User: A leucine on a helix, flanked by a histidine and an arginine, marks the site on this response regulatory domain-containing protein from Paracoccaceae. The binder is a nanobody, numbered sequentially along its chain.

Target: MEDAGLGADIGTLIIVENFVEADDLRDAFERFHLGPVVHIRSVEHAQAILAETRHRPQLVVLGVTPDADTAQDLLMEQHLRGARILVLNGPPPEVEPLGIAHLSRPYAEDDLNRAIRQLMS

Starting binder: EVQLVESGGGVVQPGGSLRLSCAASGSTSSIAAMAWYRQAPGKQRELVALILSSGRTNSADSVKGRFTISRVNAKDTVYLQMNSLRPEDTALYYCYMLQRRLSGWPDYWGQGTLVTVSS

How do they meet?

Expert: All structures and binding outcomes here are computed predictions, not measurements. That leucine, the target's L80, meets the binder's Y37, L50 and Y96. CDR2 faces the target's acidic D73 and E77, while CDR3 reaches from Q72 and M76 to the target loop spanning P93 to P97. Each round is compared with the reference, the best design so far. Edited residues are always the binder's, and their contact partners the target's.

User: Consider A33->V with N58->Y. A33 in CDR1 grazes L80, and N58 in CDR2 hydrogen-bonds to E77. Does the pair raise, lower or preserve binding?

Expert: Lowers it sharply, by prediction, and no reliable pose emerges. Both side chains grow, so crowding is plausible, but neither can be singled out.

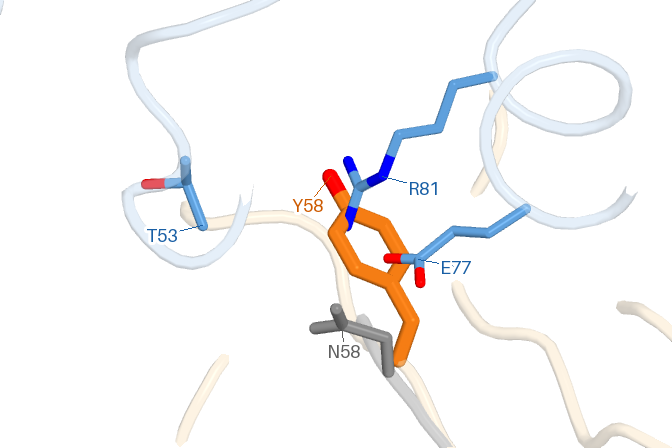
N58->Y near target T53, E77 and R81, laid onto the earlier pose, with the old side chain gray, the new one orange and target residues blue. The close-ups each come from a single predicted structure, whose polar contacts are dashed; some don't hold up in repeat predictions, and the text doesn't count them.

User: L52 in CDR2 rests against D73, and G104 in CDR3 brushes P93 and V95. Would L52->R with G104->A bind better or worse than the reference?

Expert: Far worse in the model, with no dependable placement. Arginine might seem suited to an acidic patch, but its length or alanine's added methyl could disrupt the fit.

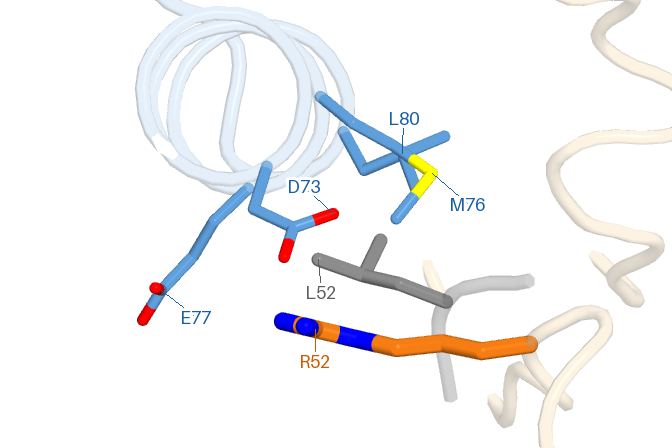
L52->R beside target D73, M76, E77 and L80.

User: S53 in CDR2 only just reaches Q72. What would you expect from S53->N?

Expert: Expect roughly unchanged binding. Asparagine skims D73 instead, suggesting a peripheral position with some room. The reference stays.

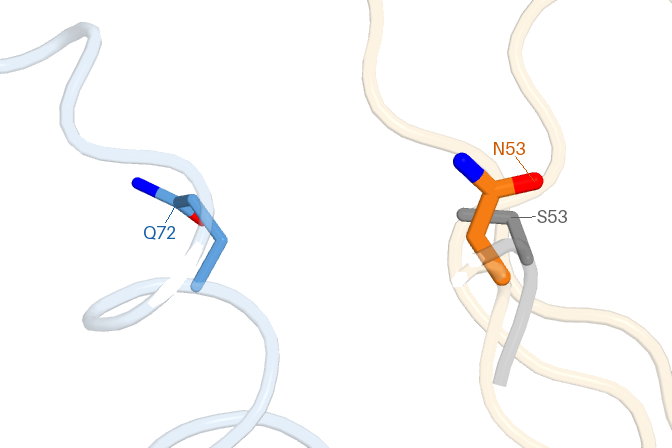
S53->N with target Q72.

User: L50 in CDR2 lies against E77 and L80. What is your best estimate for L50->I?

Expert: It greatly weakens binding, by this estimate, leaving the pose uncertain. Isoleucine is just as large and oily but branches nearer the backbone, so shape probably matters here.

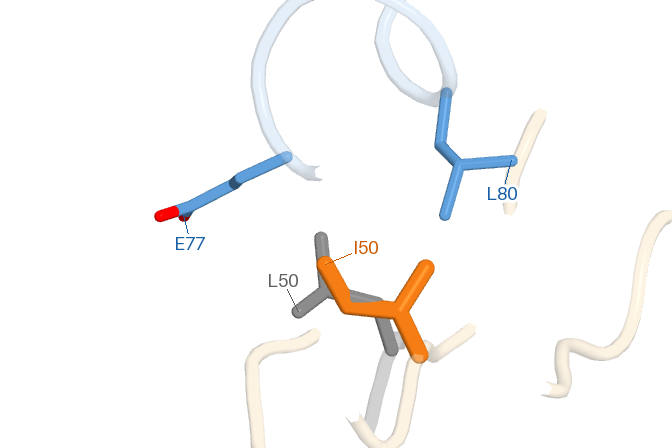
L50->I beside target E77 and L80.

User: Would A33->L with G104->P tighten or loosen the grip? The old residues lightly touch L80 and the P93 and V95 pair, respectively.

Expert: Loosen it considerably, the prediction says, with no trustworthy pose. Leucine may crowd the helix, or proline may force CDR3 out of shape.

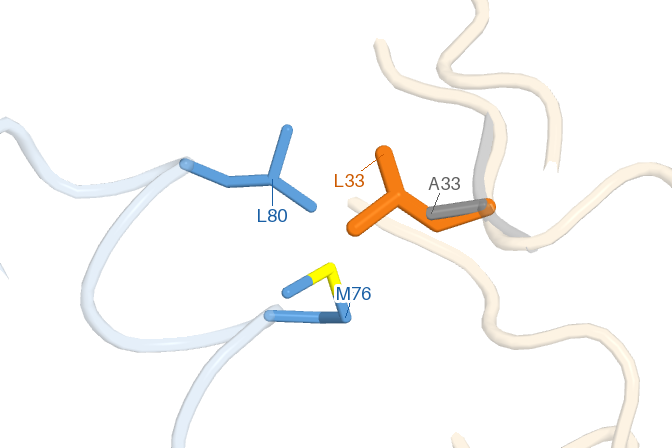
A33->L near target M76 and L80, laid onto the earlier pose.

User: Consider W105->F in CDR3. The tryptophan contacts Q72, M76, E96 and P97, and its backbone hydrogen-bonds to that of V95. What happens to binding?

Expert: It is predicted to be preserved, and the reference stays. Phenylalanine contacts the target's M76, V95, P97 and L98, but the backbone bonds from binder positions 103 and 105 disappear. Binder R100 trades Q72 for the backbone of E94, binder L52 gains M76, and binder D61 forms a salt bridge with target R56. Gains and losses may cancel.

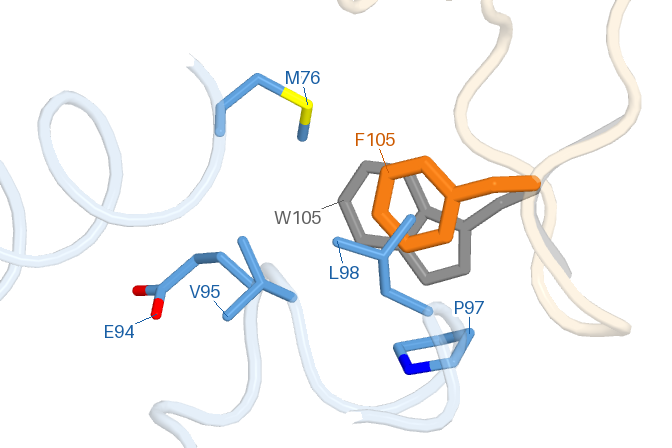
W105->F with target M76, E94, V95, P97 and L98, the old binder laid onto the new pose.

User: Would W105->L, replacing that same broadly contacting ring, bind better or worse?

Expert: Better, as modelled, so it becomes the reference. Leucine rests on P97 and keeps the backbone bond to V95. With less side-chain contact, the gain may come from an easier fit that leaves the backbones paired.

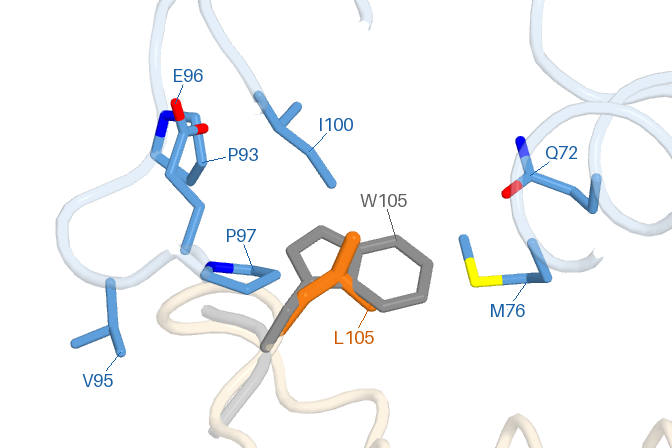
W105->L among target Q72, M76, P93, V95, E96, P97 and I100.

User: S103 in CDR3 makes backbone hydrogen bonds with E94 and V95. What would you expect from S103->A?

Expert: Expect weaker binding, likely. Alanine only grazes those residues and the bonds are gone. It has the same backbone groups, so a shift in the loop's shape may be responsible.

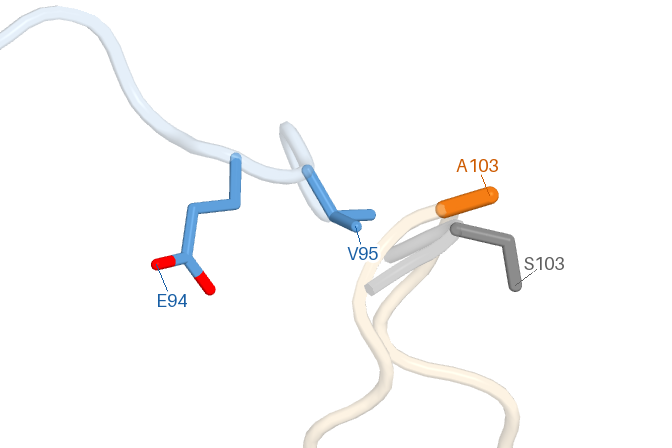
S103->A with target E94 and V95, the old binder laid onto the new pose.

User: Could you estimate the effect of L52->G, which removes the side chain resting on D73?

Expert: Much weaker binding, by this estimate, with no settled pose. Glycine probably leaves a gap against the helix and makes CDR2 floppier.

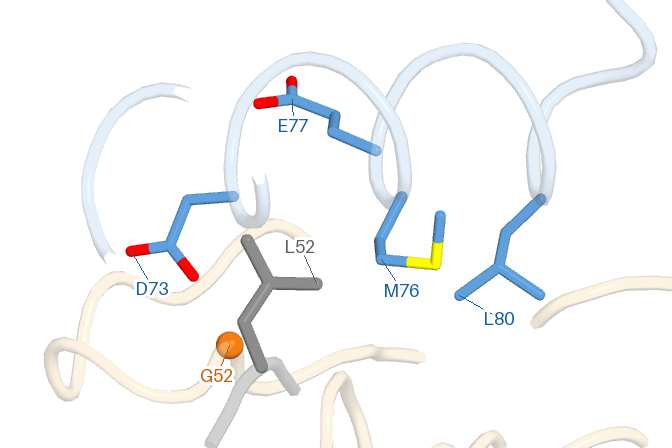
L52->G beside target D73, M76, E77 and L80.

User: N58 now hydrogen-bonds to both E77 and R81. Would N58->L tighten or loosen the grip?

Expert: Neither, by prediction, so the reference stands. Leucine leans on E77 without those bonds, which suggests they are dispensable or that packing compensates.

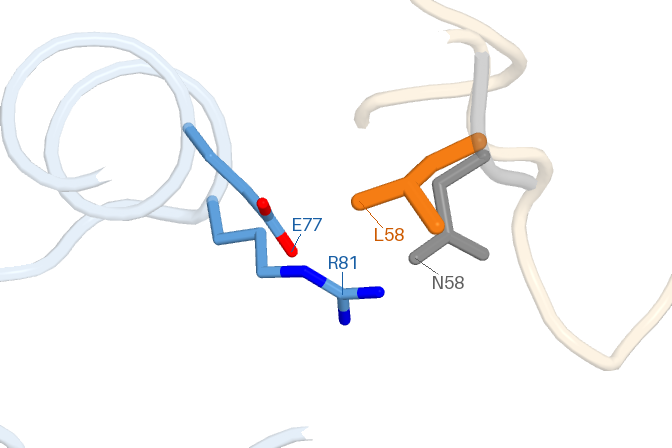
N58->L with target E77 and R81.

User: Consider L52->N, putting a polar group where leucine meets D73. Does it raise, lower or preserve binding?

Expert: Lowers it steeply in the model, and no convincing pose forms. Asparagine is close to leucine in size, so the position seems to need a nonpolar surface despite the nearby acids.

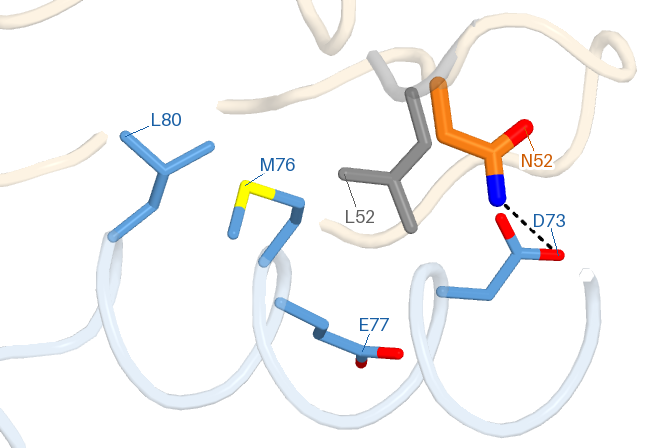
L52->N beside target D73, M76, E77 and L80.

User: L105 touches P97 and pairs its backbone with V95. Would L105->V bind better or worse?

Expert: Worse than the reference, as computed, and its pose is unreliable. Valine may be too short to reach the surface that leucine and the aromatic rings all contact.

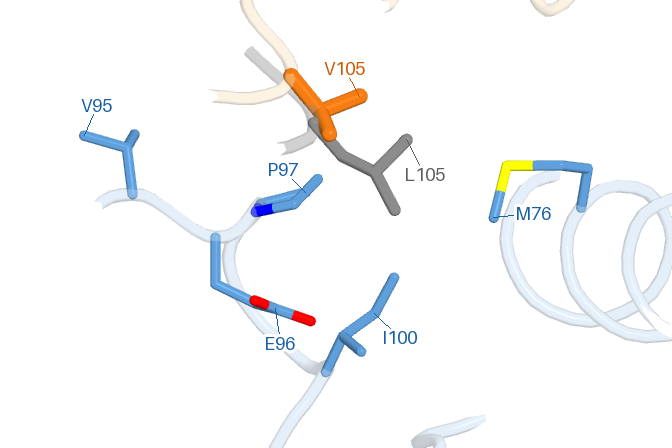
L105->V near target M76, V95, E96, P97 and I100.

User: L98 in CDR3 sits against M76 and P97. What would you expect from L98->V?

Expert: Expect much stronger binding, probably, making this the new reference. Valine keeps M76 and gives up P97. Binder A33 now contacts M76, A35 contacts L80 and L52 contacts E77, though N58 loses its bond to R81. The shorter side chain seems to let the binder settle closer to the helix.

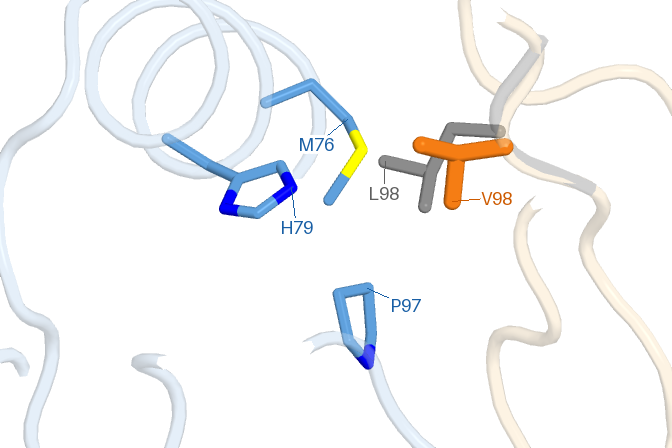
L98->V with target M76, H79 and P97.

User: L52 now covers D73, M76 and E77. What is your best estimate for L52->W?

Expert: It weakens binding severely, by this estimate, with no credible pose. Tryptophan is probably too bulky, so hydrophobicity alone seems insufficient here.

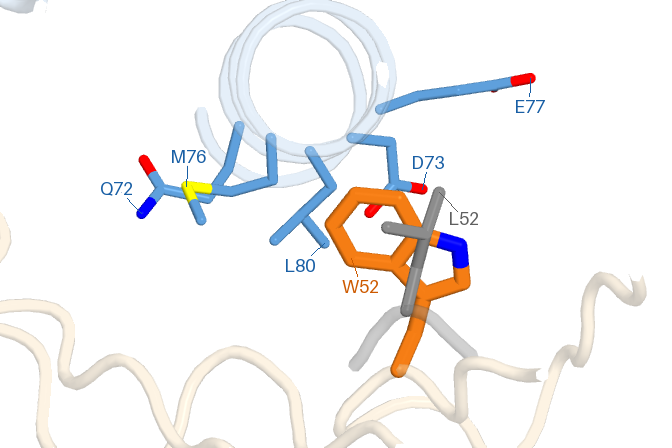
L52->W among target Q72, D73, M76, E77 and L80.

User: Would S103->G tighten or loosen the grip, given serine's backbone bonds to E94 and V95?

Expert: Neither, likely, and it is not kept. Glycine retains the modelled bond to E94. Binder R100 gains contact with Q72, while binder D61 loses a salt bridge to target R54. Serine and glycine may both allow a loop shape that alanine disfavors, though the contacts don't show why.

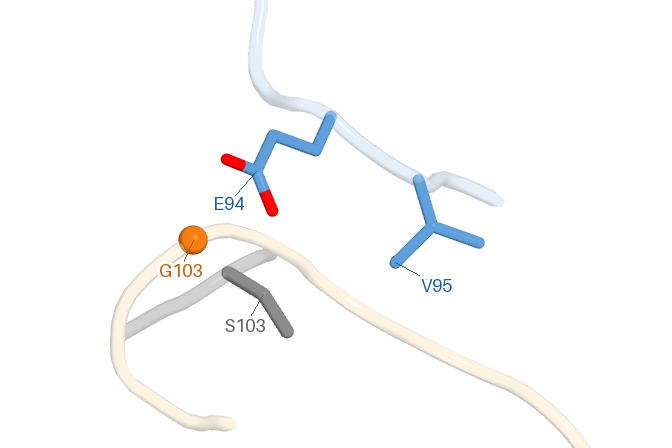
S103->G with target E94 and V95.

User: Consider D107->V in CDR3, where aspartate lies against P97. How does binding respond?

Expert: It is predicted to hold steady, so the reference stays. Valine also rests on P97, suggesting the charge is unimportant there. Binder D61 again loses its bridge to target R54.

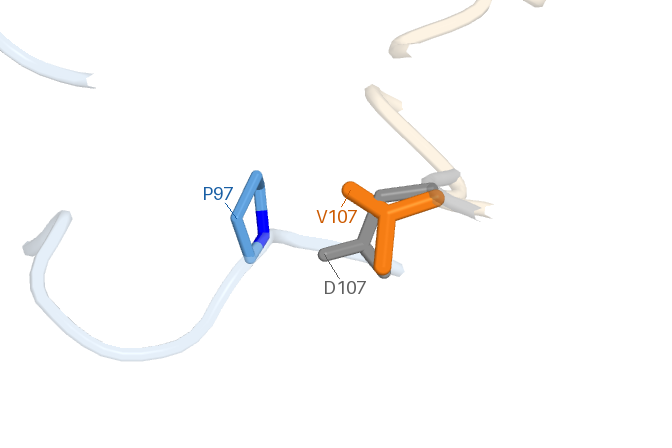
D107->V with target P97.

User: A35 in CDR1 contacts L80, and the binder's R56 in CDR2 forms a salt bridge with E77. Would A35->S with R56->L bind better or worse?

Expert: Neither; about the same in the model, and the pair is not kept. Serine still contacts L80, while leucine hardly reaches E77. Binder S53 and R100 gain hydrogen bonds to Q72, and binder D61 loses its bridge to target R54. The E77 salt bridge looks expendable, although the new bonds may mask a cost.

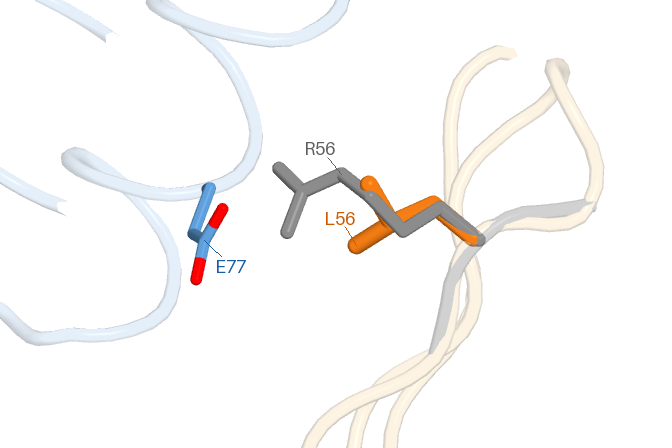
R56->L with target E77.

User: A32 in CDR1 touches M76, and N58 hydrogen-bonds to E77. What would you expect from A32->L with N58->D?

Expert: Expect stronger binding, probably, and both edits carry forward. Leucine spans Q72 and M76, while aspartate forms a salt bridge with R81 despite sitting near the like-charged E77. Binder S53 gains a bond to Q72 and Y96 gains contact with H79, though binder R56 now lies near the positive R81. Added packing, the new bridge or both could explain the gain.

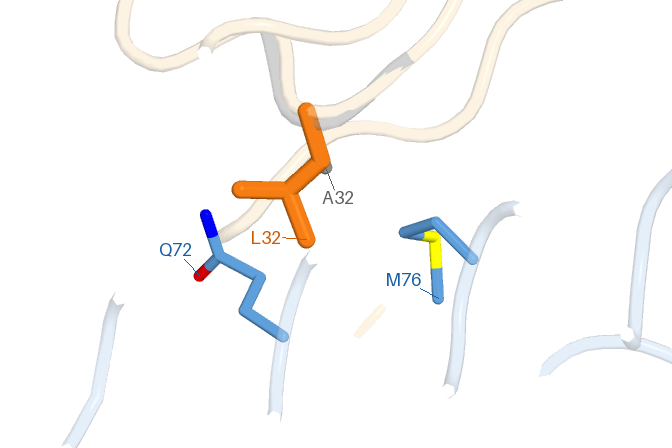
A32->L with target Q72 and M76.

User: Which design comes out best overall?

Expert: The one carrying A32->L, N58->D, L98->V and W105->L. It is predicted to bind far better than the start, with a confidently modelled interface.

Final binder: EVQLVESGGGVVQPGGSLRLSCAASGSTSSILAMAWYRQAPGKQRELVALILSSGRTDSADSVKGRFTISRVNAKDTVYLQMNSLRPEDTALYYCYMVQRRLSGLPDYWGQGTLVTVSS

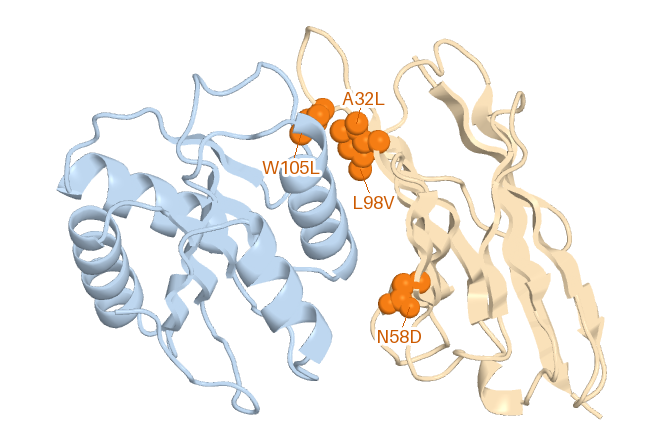
The whole final complex, with the target pale blue, the binder pale orange and side chains that differ from the start as orange spheres.

User: What does this target want from a binder?

Expert: The predictions favor closely fitted, moderately sized nonpolar side chains over the target's M76 and L80. On the binder, that means leucine at 50 and 52 and valine at 98, supported by small residues at 33 and 35 and tyrosines at 37 and 96. Along the target's loop, they favor leucine at binder 105 against P97 and serine or glycine at 103, keeping the backbones paired around E94 and V95.

Binder L32 over Q72 and M76 and D58 facing R81 are favored as a pair. Binder positions 53, 56 and 107 look more forgiving.

The predictions argue against isoleucine at 50, glycine, asparagine or tryptophan at 52, alanine at 103 and valine at 105. Arginine at 52 and larger residues at 33 or 104 also deserve caution, though their poor predictions come only from paired edits.